Researcher: The target is dihydromonapterin reductase from Gammaproteobacteria, with this sequence: MKSLTPALRAIIHNASEWKPETRDTALCDTLQAMMQVHVAAPYLLNHELESLLRGHGQAGSDIIHLTDYVAERGSDKHIAYAASKAALENMTLSFALKLAPEVKVNAIAPALIMFNTDDDADYRQRSLNKSLMKIAPGEQEIVRLVEYLLASRYVTGRSHAVDGGRHLR

The starting binder is a nanobody: QVQLVESGGGLVRPGGSLRLSCAASGSTSINIYTGWYRQAPGKQRELVARIFSSGITDYADSVKGRFTISRDNAKNAVYLQMNSLKPEDTAVYYCNALYFDGELNQYWGQGTQVTVSS

The two are predicted to dock like this:
Amino acid sequence: MKSLTPALRAIIHNASEWKPETRDTALCDTLQAMMQVHVAAPYLLNHELESLLRGHGQAGSDIIHLTDYVAERGSDKHIAYAASKAALENMTLSFALKLAPEVKVNAIAPALIMFNTDDDADYRQRSLNKSLMKIAPGEQEIVRLVEYLLASRYVTGRSHAVDGGRHLR
Amino acid sequence: QVQLVESGGGLVRPGGSLRLSCAASGSTSINIYTGWYRQAPGKQRELVARIFSSGITDYADSVKGRFTISRDNAKNAVYLQMNSLKPEDTAVYYCNALYFDGELNQYWGQGTQVTVSS
Repeated sequence: MKSLTPALRAIIHNASEWKPETRDTALCDTLQAMMQVHVAAPYLLNHELESLLRGHGQAGSDIIHLTDYVAERGSDKHIAYAASKAALENMTLSFALKLAPEVKVNAIAPALIMFNTDDDADYRQRSLNKSLMKIAPGEQEIVRLVEYLLASRYVTGRSHAVDGGRHLR
Repeated sequence: QVQLVESGGGLVRPGGSLRLSCAASGSTSINIYTGWYRQAPGKQRELVARIFSSGITDYADSVKGRFTISRDNAKNAVYLQMNSLKPEDTAVYYCNALYFDGELNQYWGQGTQVTVSS
């Protein structure tokens, strides 16, 4: 559920607890917020930084988008969130096409990575059962993948799931 | 937040050497890499070297064999040993680091001038 860092879990919690979930105004605000943070901001930043990223001698220039495994699976409780992450997944492809070969562009799509210290035992057990690997692997799982992507001279335009097989459940 | 402080720049003659330092402070976030970019007047900023937390290093072609990047974990510092300096190495050198704390965060130092001149 989190890749799902403490921040992502807190965002999900806040969204599910907000008032009148069926009102158009509340739904519009949620959609706008998700699209602004996950789509508009990276879109504008990638364009603004393009010339800096394309500089001569900048072998290994990279853009990495943090997405979510739900982008390909969907979510019945967090539709706007999942849609915004799916848009970011597609932007990964489009910017990889646009910026090759000077800049590699990839996504990392996590599921559960770590728990908050406040998460109780029942929640932890239910969360672990949602993946094939049944662990919360910790931040180093993401760090190793980021290092691999940055050091690569060949990998671009791909989404790299770190989800313990959750996409199959 | 992470703060990066560079030191060690200066004026040196062609063929000389300098050692740059970058000290990091202020964060419990996980470092992914620390490295150096440089920017000459009228030119774009370019990657010079970076060292990953695993110890893997990456160099621009123009500096391979002359520059060496290294890390001292006890001091939380990264060094760039620059040998056989050329006038073309004249630039402001910026420390750059990438950290992960639920999001990817880049940090930059203020820059230190390196001048290679007779």

How does it sit on the target?

Modeller: Every structure and binding effect here is computed rather than measured. Numbering runs sequentially along each chain, without an antibody scheme.

The nanobody lies mainly against a target helix. In CDR1, Ile30 rests on target Glu139 and Val143, Ile32 on Val143 and Val146, and Tyr33 on Leu150. In CDR2, Phe52 covers target Glu147, Leu150 and Ala151, while Arg50 hydrogen-bonds to the Leu150 backbone and Ser54 to Glu147. In CDR3, Phe100 meets target Glu139, Ile142 and Val143, and Leu104 meets Ile64 and Val146. Framework Lys64 lies near the target's Arg153, also positive. This design is our reference until a variant improves on it.

Researcher: Could I32F/F52L give the binder a tighter hold on the target?

Modeller: No, the predicted hold is far looser. In the reference, binder Ile32 and Phe52 cover the target helix from Val143 to Ala151, whereas the variant has no reliable pose. Enlarging one side chain may crowd the helix while shrinking the other uncovers it, but their effects cannot be separated.

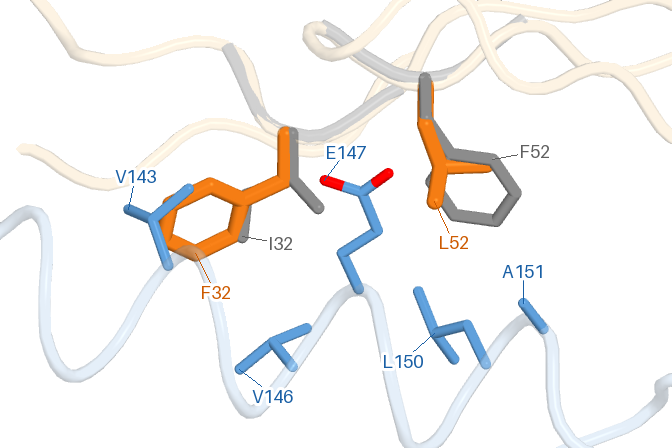
I32F/F52L laid onto the reference pose, with old side chains gray, new ones orange, and target Val143, Val146, Glu147, Leu150 and Ala151 blue. Only one of the repeated predictions is pictured each time, with dashes for its possible hydrogen bonds; a bond that most other predictions lack is treated as absent in the text.

Researcher: Is binding lower or higher after D58E?

Modeller: Lower, in the prediction. Binder Asp58, in CDR2, has no consistent target contact, and glutamate keeps its charge while adding one methylene. Even so, the variant's placement becomes uncertain, which the contacts do not explain.

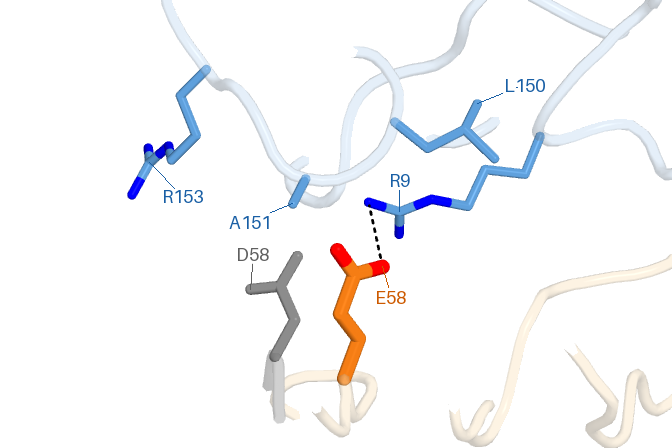
D58E, shown with target Arg9, Leu150, Ala151 and Arg153.

Researcher: Does S29G/I32V make this nanobody a weaker binder?

Modeller: No, it is predicted to be stronger, and becomes the reference. Binder position 29 makes no lasting contact as serine or glycine, and the smaller Val32 still sits on target Val143 and Val146. The pose shifts, bringing binder Ile30 against target Gln140, Leu47 against Arg9, and Leu98 against Ile12. A trimmer, more flexible CDR1 may let the nanobody settle better, though neither substitution can be credited alone.

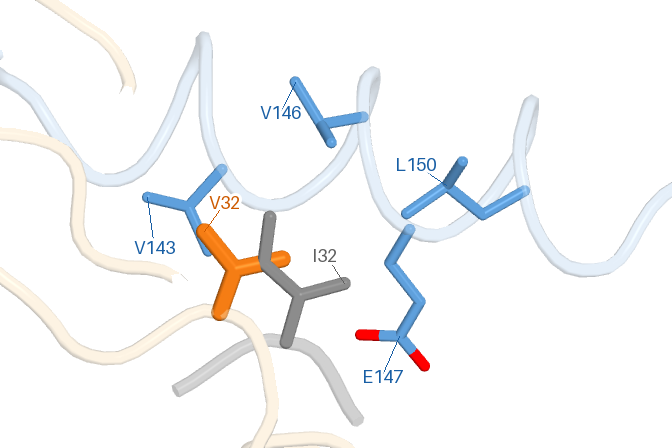
I32V, shown with target Val143, Val146, Glu147 and Leu150.

Researcher: Could F100G tighten the hold?

Modeller: No, the modelled hold is much looser. Binder Phe100 lays its ring on target Glu139, Ile142 and Val143, and with glycine no dependable pose emerges. Removing the side chain probably sacrifices hydrophobic burial and may also make CDR3 floppier.

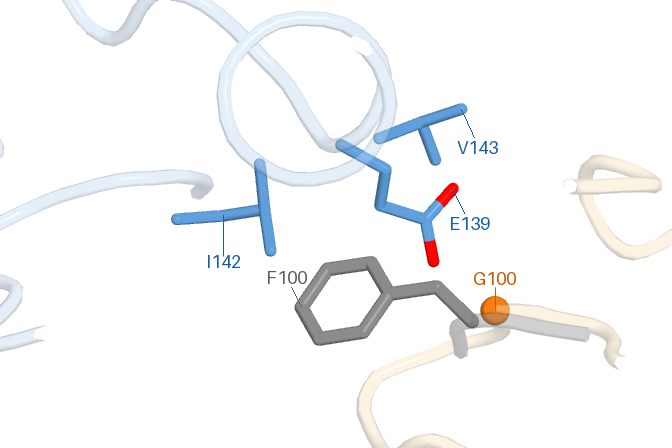
F100G laid onto the reference pose, with target Glu139, Ile142 and Val143.

Researcher: Does binding go down or up with L104S?

Modeller: Predicted binding goes sharply down. In the reference, binder Leu104 rests against target Ile12 and Val146 and makes a backbone hydrogen bond to Asn14. The variant cannot be placed with confidence. Serine has the same backbone groups, so the likelier cause is its small, polar side chain facing a nonpolar patch.

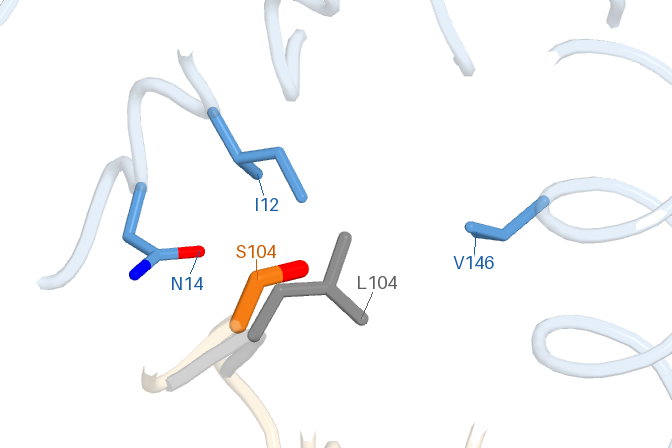
L104S laid onto the reference pose, with target Ile12, Asn14 and Val146.

Researcher: Does I56L weaken the binder?

Modeller: No, it is computed to bind more strongly, so I56L joins S29G/I32V in the reference. Binder Ile56, in CDR2, only grazes target Glu147, and leucine brushes Ala151 as well. Branching farther from the backbone may suit this edge of the interface, but such light contacts explain little.

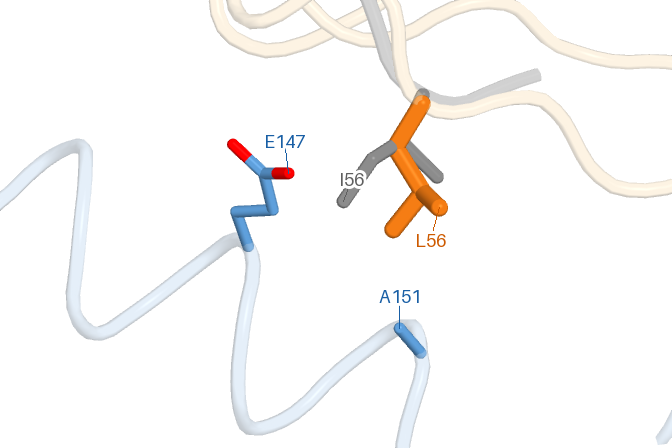
I56L, shown with target Glu147 and Ala151.

Researcher: Could F52W/G102A give a firmer grip?

Modeller: No, a far looser grip is expected. Binder Phe52 lies on target Glu147 and Leu150, while Gly102 in CDR3 skims Glu139. With both replaced, there is no convincing pose. Tryptophan may be too bulky against the helix, or alanine may restrict a loop shape that glycine allows; this variant cannot tell them apart.

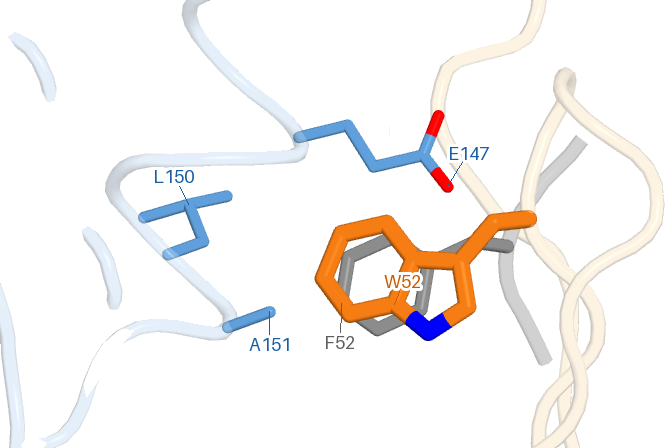
F52W, shown with target Glu147, Leu150 and Ala151.

Researcher: Is binding lower or higher after F100V?

Modeller: Much lower, as modelled. The binder's Phe100 ring spans target Glu139, Ile142 and Val143, and valine, like glycine, leaves the pose unresolved. Hydrophobic character alone seems insufficient here: the position probably needs the reach or flat face of the ring.

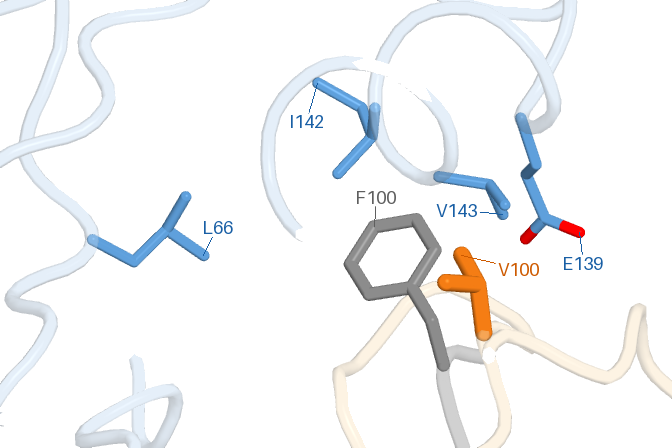
F100V, shown with target Leu66, Glu139, Ile142 and Val143.

Researcher: Does S54G make it a weaker binder?

Modeller: Yes, weaker by prediction. Binder Ser54 hydrogen-bonds to target Glu147, and glycine still does so through its backbone. What disappears is the hydroxyl, a good partner for a carboxylate. That loss, or extra freedom in CDR2, may account for the decline.

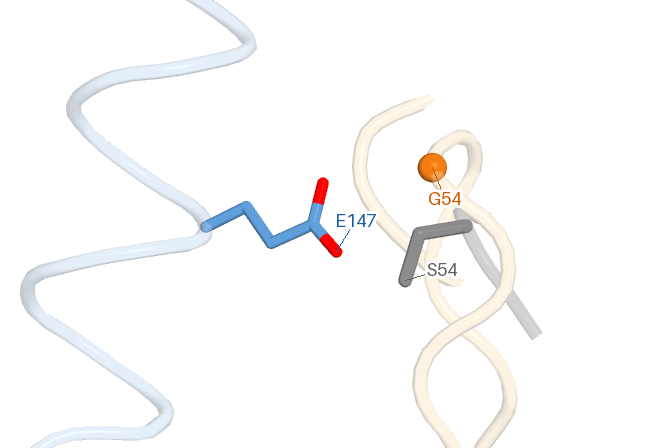
S54G, shown with target Glu147.

Researcher: Could I30K give the binder a tighter hold?

Modeller: Yes, a tighter hold is predicted, and I30K is carried into the reference. Binder Ile30 touches target Glu139, Gln140 and Val143, whereas lysine lies against Glu139 alone. Binder Phe100 also loses its contact with Val143. A positive side chain beside the acidic Glu139 may outweigh the lost packing, although no salt bridge is evident.

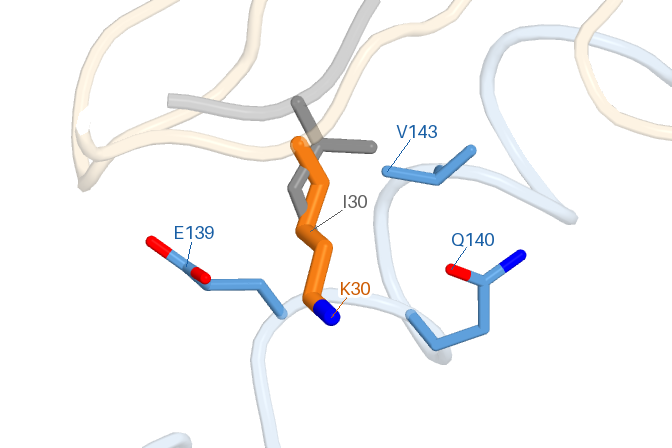
I30K, shown with target Glu139, Gln140 and Val143.

Researcher: Does binding fall or rise with L104Y?

Modeller: Computed binding falls steeply. Binder Leu104 now nestles against target Leu66 and Val146, and tyrosine yields no trustworthy pose. Its longer, rigid ring and hydroxyl may fit poorly there. Together with the serine result, this suggests a preference for a medium-sized nonpolar side chain.

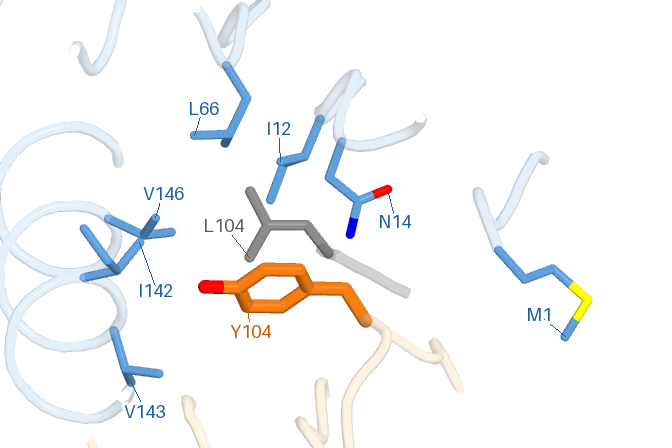
L104Y, shown with target Met1, Ile12, Asn14, Leu66, Ile142, Val143 and Val146.

Researcher: Does Y33W/F100V weaken binding?

Modeller: Yes, predicted binding is far weaker. The reference sets binder Tyr33 on target Leu150 and Phe100 on Glu139 and Ile142, while the variant has no clear placement. Because F100V alone is already very damaging in an earlier reference, this says little about tryptophan at position 33.

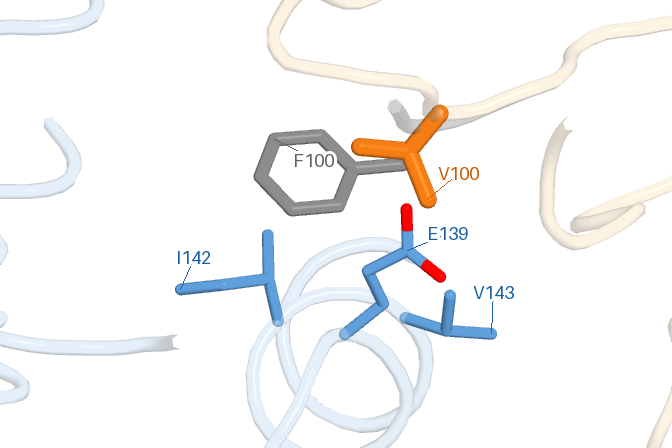
F100V, with the variant laid onto the reference pose beside target Glu139, Ile142 and Val143.

Researcher: Could K30G/S54E strengthen the hold?

Modeller: No, the modelled hold is looser. Where binder Lys30 leans on target Glu139, glycine only brushes Glu139 and Val143. Binder Glu54 lies against target Glu147 without serine's hydrogen bond. Removing a positive charge and adding a negative one both seem ill suited to this acidic helix, though the share of each is unknown.

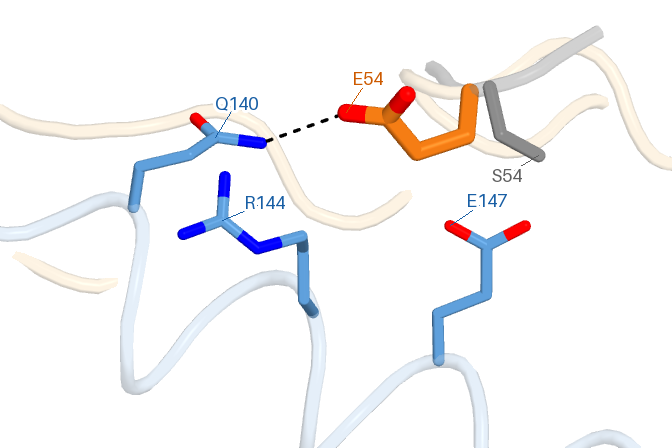
S54E, shown with target Gln140, Arg144 and Glu147.

Researcher: Is binding lower or higher after D101H?

Modeller: Neither; it is predicted to be essentially the same, so the reference keeps Asp101. This CDR3 residue lightly touches target Met114 and Glu139, and histidine forms a hydrogen bond to Glu139. A new bond need not be a net gain, perhaps because both partners give up bonds to water.

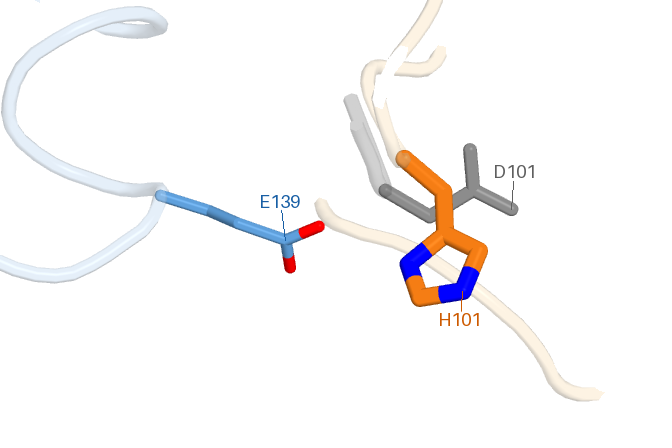
D101H, shown with target Glu139.

Researcher: Does S54T make this a weaker binder?

Modeller: Yes, much weaker in the prediction. Threonine keeps the hydrogen bond from binder position 54 to target Glu147 and adds packing against it, so the contacts do not explain the drop. One possibility is that its extra methyl group strains the CDR2 turn.

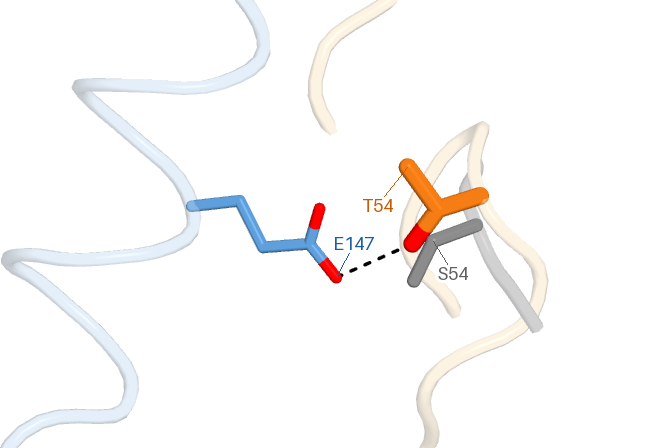
S54T, shown with target Glu147.

Researcher: Could G102R give a tighter hold?

Modeller: No, the expected hold stays similar, and the reference is unchanged. Binder Gly102 grazes target Leu66 and Met114, while arginine lies along Met114 and hydrogen-bonds to Asn116. However, binder Asp101 now sits near the like-charged target Glu139. That repulsion, or the cost of ordering a long side chain, may cancel the gain.

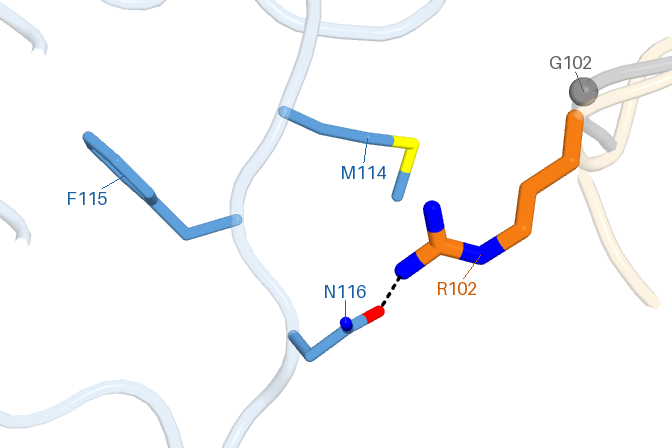
G102R, shown with target Met114, Phe115 and Asn116.

Researcher: Is binding lower or higher with F52N?

Modeller: Far lower, as computed. Binder Phe52 covers target Glu147 and Leu150, and asparagine gives no well-defined pose. A short polar amide probably cannot replace the ring's broad contact with leucine and the nonpolar stem of glutamate.

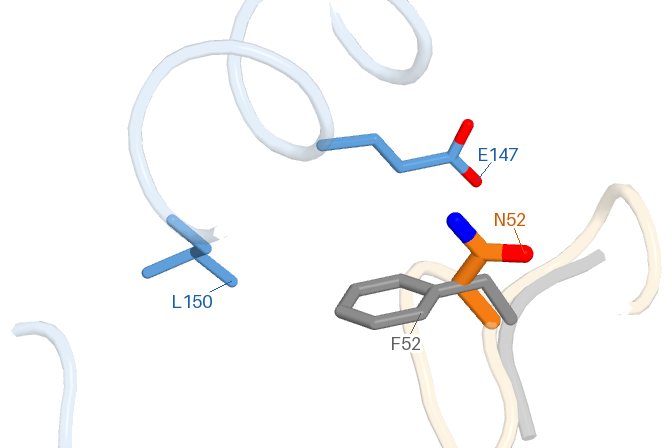
F52N, shown with target Glu147 and Leu150.

Researcher: Which design comes out best overall?

Modeller: The one carrying S29G/I30K/I32V/I56L. It is predicted to bind far better than the starting design, with moderate confidence in its modelled interface. Its sequence is: QVQLVESGGGLVRPGGSLRLSCAASGSTGKNVYTGWYRQAPGKQRELVARIFSSGLTDYADSVKGRFTISRDNAKNAVYLQMNSLKPEDTAVYYCNALYFDGELNQYWGQGTQVTVSS

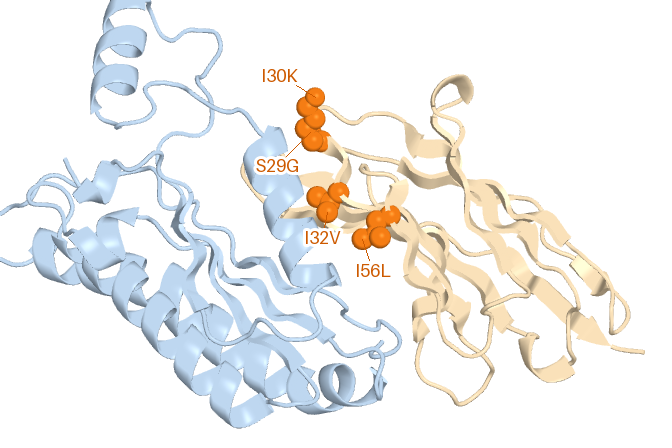
The whole final complex, with the target pale blue, the binder pale orange, and side chains that differ from the start as orange spheres.

Researcher: What does this target want from a binder?

Modeller: The predictions favor well-sized hydrophobic side chains along the target helix, with polar or positive partners at its glutamates. Binder Phe52 on target Glu147 and Leu150, Phe100 on Glu139 and Ile142, and Leu104 on Leu66 and Val146 appear to carry the interface. Binder Val32 covers target Val143 and Val146, and Tyr33 rests on Leu150, though neither position is tested alone.

Around that core, they favor lysine at binder position 30 beside target Glu139, a small serine at 54 bonding to Glu147, and leucine over isoleucine at 56. Glycine at 29 is supported only together with valine at 32.

They disfavor replacing either phenylalanine with something small, swapping Leu104 for serine or tyrosine, and even modest changes such as S54T, S54G or D58E. Added hydrogen bonds from binder positions 101 and 102 bring no predicted benefit, so a good match in shape and charge seems to matter more here than extra contacts.